A phenylalanine on a β-strand of ApaG, the Co2+/Mg2+ efflux protein of a Marinimicrobia bacterium, lies at the centre of the site considered here. Other hydrophobic side chains surround it, with charged and polar residues along the rim. The starting design is a minibinder of 63 residues. All structures and effects on binding are computed rather than measured, and they may be mistaken.

Target sequence: MNKLDKINISCKSSYLEQRSDKSKHLYFFVYNIQILNESVKAYQLLSRYWEITDSNQNKQIIKGDGVVGEQPIIEPKQKFSYNSFCPLKTQFGTMKGYYIFRENSSGDEYKVKIPEFVLTVPNSIN

Starting binder sequence: QSIEDILEYLRENGVSPEQIEAFREQLESMLEDEDGDDEEDVLELFRDVVEEFVKNGYKIALF

Folding the sequences together gives this model.
Amino acid sequence: MNKLDKINISCKSSYLEQRSDKSKHLYFFVYNIQILNESVKAYQLLSRYWEITDSNQNKQIIKGDGVVGEQPIIEPKQKFSYNSFCPLKTQFGTMKGYYIFRENSSGDEYKVKIPEFVLTVPNSIN
Amino acid sequence: QSIEDILEYLRENGVSPEQIEAFREQLESMLEDEDGDDEEDVLELFRDVVEEFVKNGYKIALF
Repeated sequence: MNKLDKINISCKSSYLEQRSDKSKHLYFFVYNIQILNESVKAYQLLSRYWEITDSNQNKQIIKGDGVVGEQPIIEPKQKFSYNSFCPLKTQFGTMKGYYIFRENSSGDEYKVKIPEFVLTVPNSIN
Repeated sequence: QSIEDILEYLRENGVSPEQIEAFREQLESMLEDEDGDDEEDVLELFRDVVEEFVKNGYKIALF
């Protein structure tokens, strides 16, 4: 897999306080992924790989075709954005991974790293 | 509320069998230390999140 510098991935997360329950050790987070195709070529998102680590050092590996049930084709200079959720047993964790993209004109595939981001209950929530 | 109820809701809303199986595995992992009463409460919380995503037009994916 070759790296691809023209795919820009941004990650944000939020804690879902109203859906979480500290007494049940269940903490829900929503995260948003924005993928910007800065190239002149179209790319199709084929698959995802996630490593999710909580505060007890438990790791979960998630692999799958596409994202949110889609394998979007992101045209030149366009972006694709989606939301998904992640439950943790702890108030803090991390997500990192990569996507596999196909360059549609050539059929070449690229592994594009997803920047690691945190899932955390804000300090103002006790 | 049961795991099967949540999975059927996902199926009814067009979630693929692959995503449903991944969701089942994660639910089972999250519930592994819960007793029967706590398990139902946890599943209710999961159901509420799933319904919120479907109702708001978000595609359903755990992770």

The binder meets this phenylalanine, Phe85, and its surroundings through helices 2 and 3, the loop between them and a C-terminal loop. Each variant is made from and compared with the reference, meaning the best design up to that point.

## Variant 1: L45I

L45I, in helix 3, gives a poorer predicted binder. Leu45 rests against the target's Asp21 and Leu26, whereas the isoleucine variant cannot be placed reliably, so its contacts are unknown. Branching next to the backbone may suit this helical position less well.

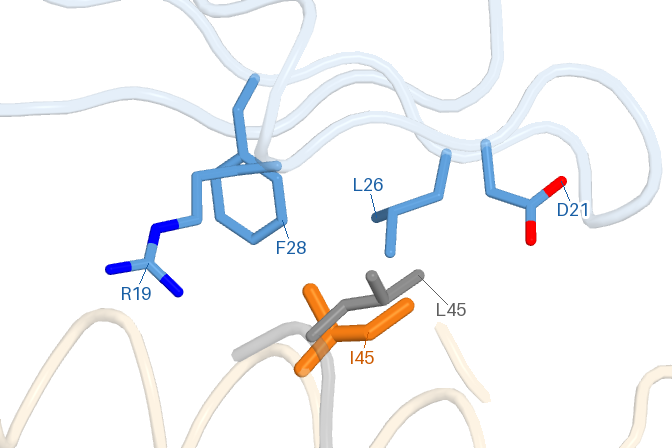
The L45I site beside target Arg19, Asp21, Leu26 and Phe28, with the old side chain in gray, the new one in orange and target residues in blue. Each close-up shows one of several predicted models, with close polar atoms joined by dashes; the text follows the consensus of the predictions, so the two can differ.

## Variant 2: Q19K

Q19K, in helix 2, is predicted to be harmful. Gln19 only grazes the target's Val68 and Gly69, while lysine settles against Gly69. Elsewhere, binder Glu18 is no longer near the like charge of target Asp65, but binder Phe53 loses touch with target Asn83. These mixed changes do not clearly explain the result.

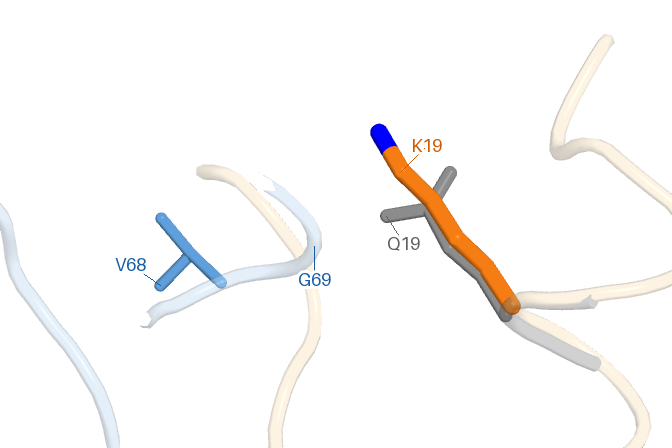
Q19K near target Val68 and Gly69, with the old binder laid onto the new pose.

## Variant 3: A61Q

A61Q, in the C-terminal loop, is predicted to be advantageous. Ala61 hardly reaches the target's Val68, Ser84 and Phe85. Glutamine lies against target Arg48, Val67 and Val68 and hydrogen-bonds to Arg48 and the Val68 backbone, while its own backbone bonds to Ser84. The longer side chain probably fills unused space, where its amide finds polar partners. This variant becomes the reference.

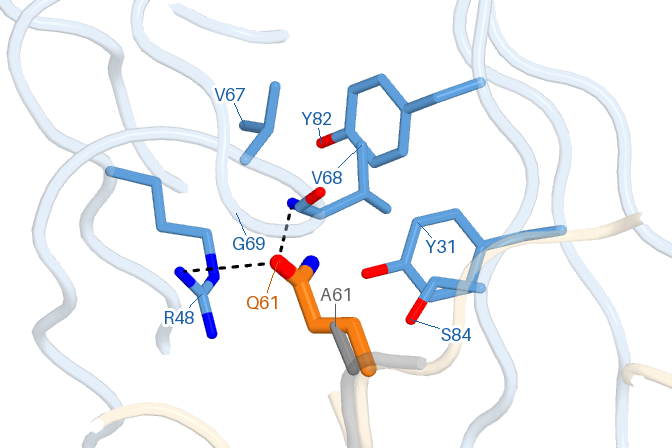
A61Q among target residues including Arg48, Val67, Val68 and Ser84.

## Variant 4: F23N

F23N, in helix 2, is predicted to be severely damaging. Phe23 leans on the target's Phe85, but asparagine makes no consistent contact with the target. Binder Leu45 and Val49 also part from target Phe28 and Leu16, respectively. A small polar amide is presumably a poor substitute for a ring that helps bury another ring.

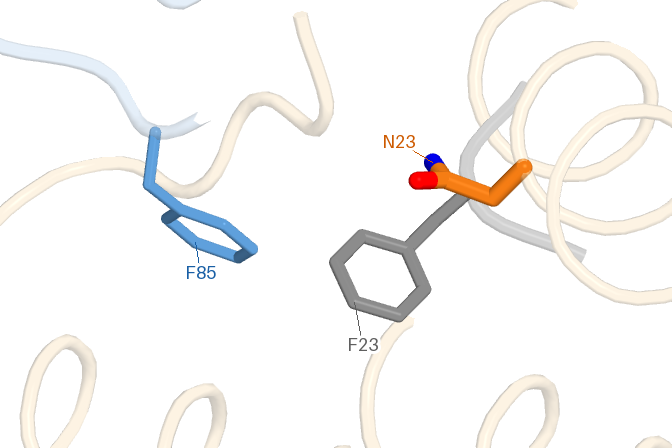
F23N beside target Phe85.

## Variant 5: L62V

With L62V, in the C-terminal loop, the design is a much poorer predicted binder. Both side chains touch the target's Phe85 and Pro87. Next door, binder Gln61 gains a backbone hydrogen bond with Phe85 but loses its bond to target Arg48. The shorter valine may shift the loop as it reaches for the same surface, although the contacts do not fully explain so large an effect.

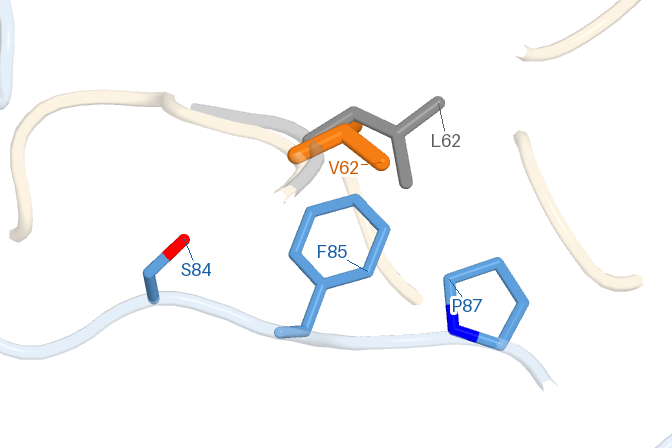
L62V with target Ser84, Phe85 and Pro87.

## Variant 6: Y58W

Y58W, earlier in the same loop, yields a better predicted binder. Tyr58 merely brushes the target's Asn83, whereas tryptophan lies against it. Binder Gln61 also gains a backbone-to-backbone hydrogen bond with target Phe85, this time keeping its bond to Arg48. The broader ring may steady the loop along the target strand. The reference now carries Y58W+A61Q.

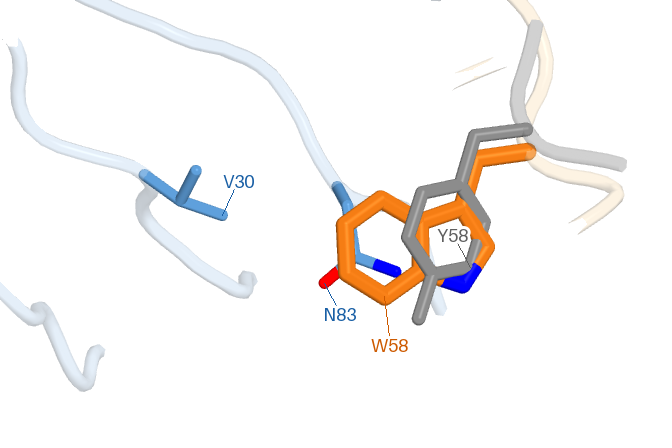
Y58W near target Val30 and Asn83.

## Variant 7: W58T

W58T is predicted to be very harmful. Threonine gives up tryptophan's contact with target Asn83 and finds no lasting replacement. Helix 2 gains contacts with target Pro87 and Lys89, but binder Glu34 loses its salt bridge to Lys89, and helix 3 loses some contact with target Phe28 and Phe85. Together with the tyrosine result, this suggests that position 58 needs reach and a broad surface. Trp58 stays.

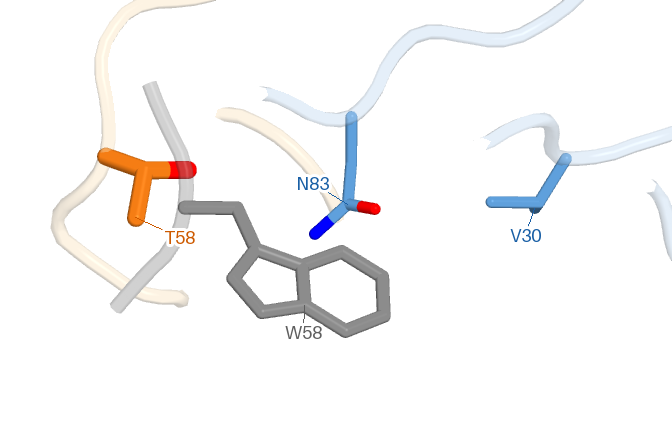
W58T near target Val30 and Asn83.

## Variant 8: V49A

V49A, in helix 3, makes a far poorer predicted binder. Val49 sits among the target's Leu16, Arg19, Phe28 and Phe85, and alanine retains only Arg19 and Phe28. A methyl group probably leaves this largely hydrophobic hollow underfilled, which a new contact between binder Val50 and Phe85 does not appear to offset.

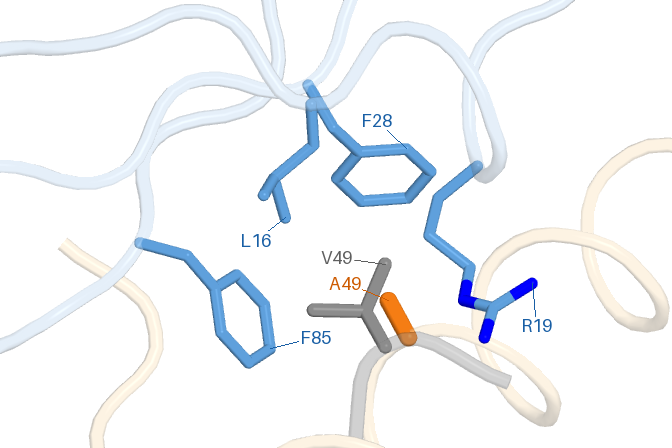
V49A among target Leu16, Arg19, Phe28 and Phe85.

## Variant 9: F53Y

F53Y, one helical turn further on, is predicted to be highly damaging. Phe53 covers the target's Val30, Asn83, Ser84 and Phe85. No trustworthy arrangement emerges for the tyrosine complex, so contacts cannot be compared. One possibility is that the added hydroxyl has neither room nor a hydrogen-bond partner.

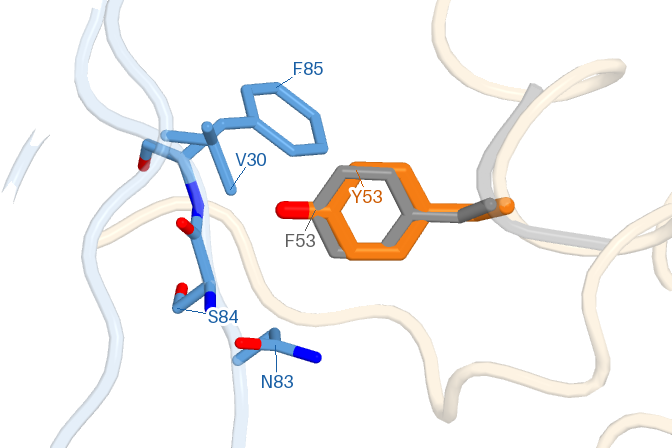
The F53Y site with target Val30, Asn83, Ser84 and Phe85.

## Variant 10: F46P

F46P, also in helix 3, is predicted to be very harmful. Phe46 spans the target's Leu26, Phe28, Phe85 and Pro87, while the position of the proline variant on the target is uncertain. Proline removes the aromatic ring and lacks the backbone NH that a helix uses for hydrogen bonding, so both interface and fold may suffer.

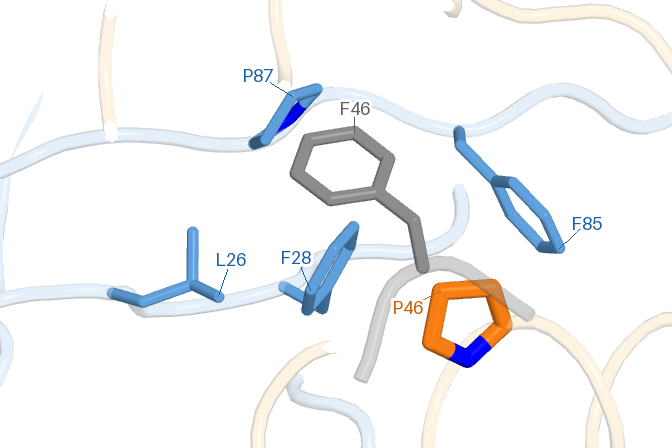
The F46P site with target Leu26, Phe28, Phe85 and Pro87.

## Variant 11: F53W

The F53W variant is a much poorer predicted binder. Tryptophan touches the same target residues as phenylalanine, but binder Trp58 separates from target Asn83, and binder Val49 from target Leu16. The larger ring seems to fit at its neighbours' expense. Limited space would also be consistent with the tyrosine result.

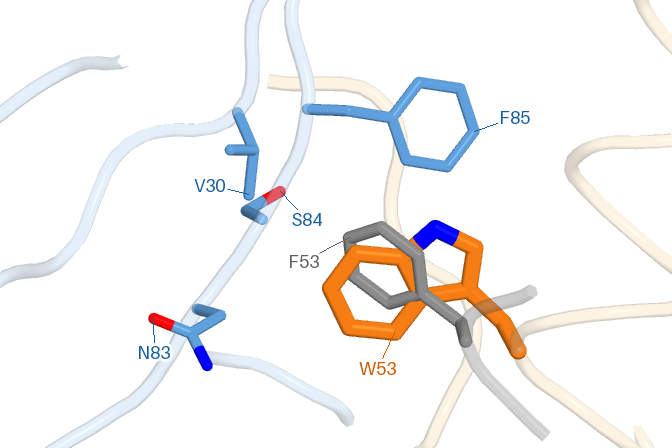
F53W with target Val30, Asn83, Ser84 and Phe85.

## Variant 12: F46L

F46L is predicted to be severely damaging. Leucine keeps phenylalanine's contacts with the target's Phe28 and Phe85 but misses Leu26 and Pro87. Since leucine is hydrophobic and comfortable in helices, the likely requirement here is the breadth of the ring, which proline also lacks.

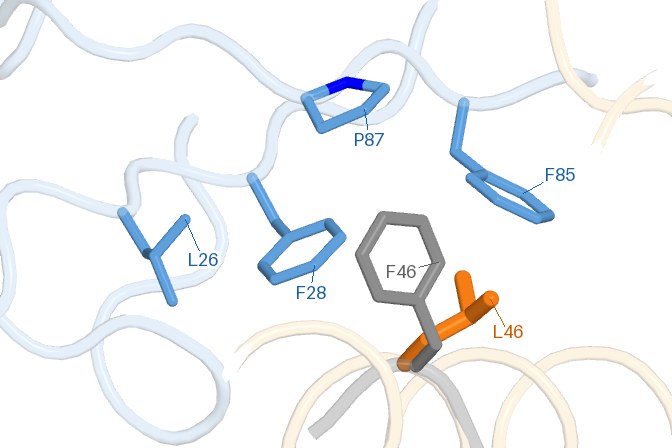
F46L among target Leu26, Phe28, Phe85 and Pro87.

## Variant 13: E34Y

E34Y, in the loop between helices 2 and 3, is predicted to be helpful. Glu34 forms a salt bridge with the target's Lys89. Tyrosine instead lies against both Lys89 and target Lys24, and hydrogen-bonds to the Lys24 backbone. Binder Asp33 takes over the salt bridge, and binder Val42 gains contact with Lys24. The benefit plausibly comes from laying a ring along the lysines' hydrocarbon stems while preserving the charge pairing. The reference becomes E34Y+Y58W+A61Q.

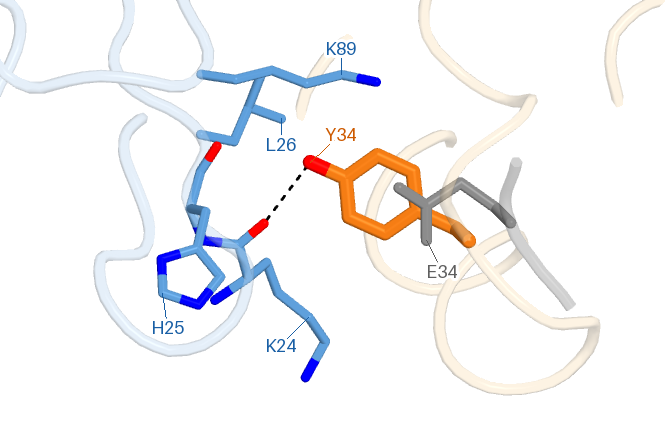
E34Y with target Lys24, His25, Leu26 and Lys89.

## Variant 14: D38W

D38W, early in helix 3, gives a poorer predicted binder. Asp38 both touches the target's Lys24 and forms a salt bridge with it. Tryptophan keeps the contact but cannot pair with the charge. Binder Val42 also loses Lys24, and binder Gln26 its hydrogen bond to target Gln60. Negative charge appears more useful here than bulk.

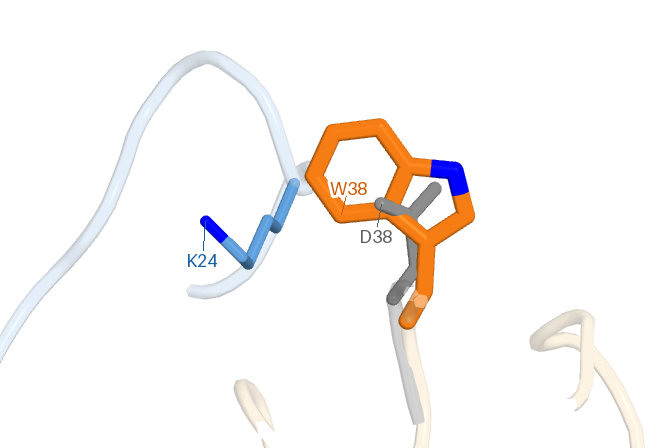
D38W beside target Lys24.

## Variant 15: E52P

E52P, in helix 3, is predicted to be highly damaging. Glu52 forms a salt bridge with the target's Arg19, which proline scarcely reaches. Binder Phe53 also loses target Val30 and Phe85, and binder Val49 loses target Leu16. This suggests a distorted helix, although its cost cannot be separated from that of the lost charge.

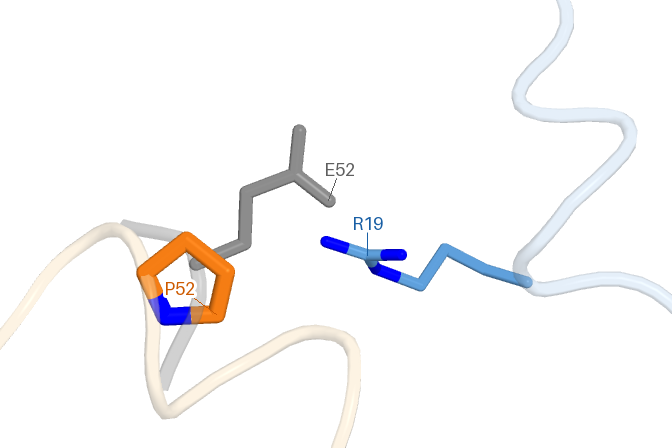
E52P beside target Arg19.

## Variant 16: V49I

V49I is predicted to be harmful. Isoleucine retains valine's contacts with the target's Leu16, Phe28 and Phe85 but not Arg19. Binder Phe46 loses target Leu26, and binder Gln26 no longer hydrogen-bonds to target Gln60. The extra carbon may nudge the binder out of position. As alanine also fares poorly, the space seems best matched to valine.

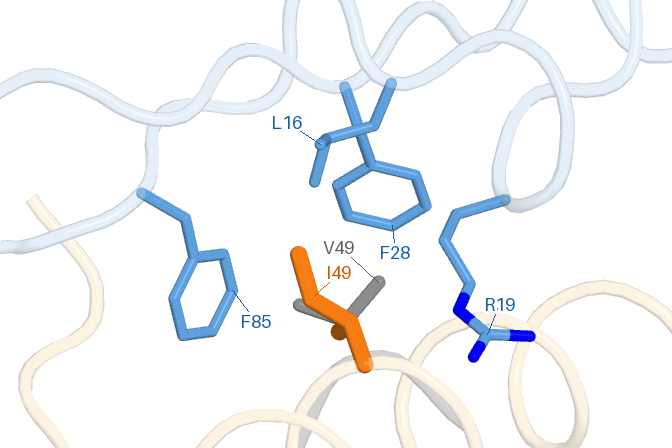
V49I among target Leu16, Arg19, Phe28 and Phe85.

## The resulting design and the target's preferences

The best design overall is variant 13, E34Y+Y58W+A61Q. It is a far better predicted binder than the starting design, and its interface is modelled with confidence.

Final binder sequence: QSIEDILEYLRENGVSPEQIEAFREQLESMLEDYDGDDEEDVLELFRDVVEEFVKNGWKIQLF

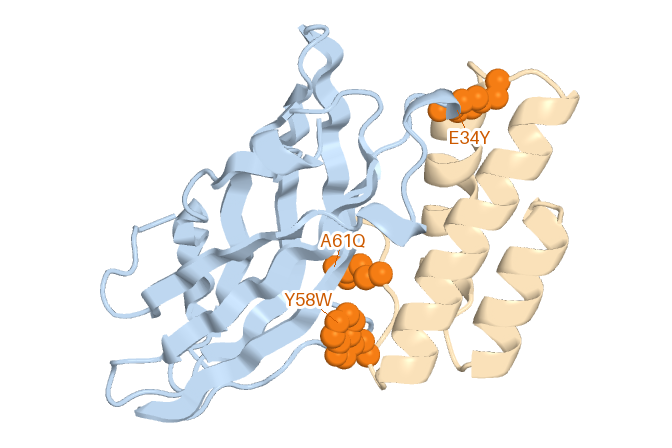
The whole final complex, with the target in pale blue, the binder in pale orange and the side chains of E34Y+Y58W+A61Q as orange spheres.

The predictions favor a closely fitted hydrophobic core over the target's Phe85, Phe28, Leu26 and Pro87. On the binder, this means phenylalanine at positions 23, 46 and 53, valine at 49, and leucine at 45 and 62.

Around that core, they favor binder side chains that reach the polar rim: a large aromatic at 58 against target Asn83, a glutamine at 61 bonding to target Arg48 and the Val68 backbone, and a tyrosine at 34 against target Lys24 and Lys89. Acidic binder residues complement the target's positive charges, with Asp33 facing Lys89, Asp38 and Asp41 facing Lys24, and Glu52 facing Arg19.

The predictions disfavor proline in helix 3, a small residue at 58, and giving up a salt bridge that no neighbour replaces. They also weigh against shrinking, enlarging or adding polarity to the core side chains, where even the conservative substitutions tried reduce predicted binding.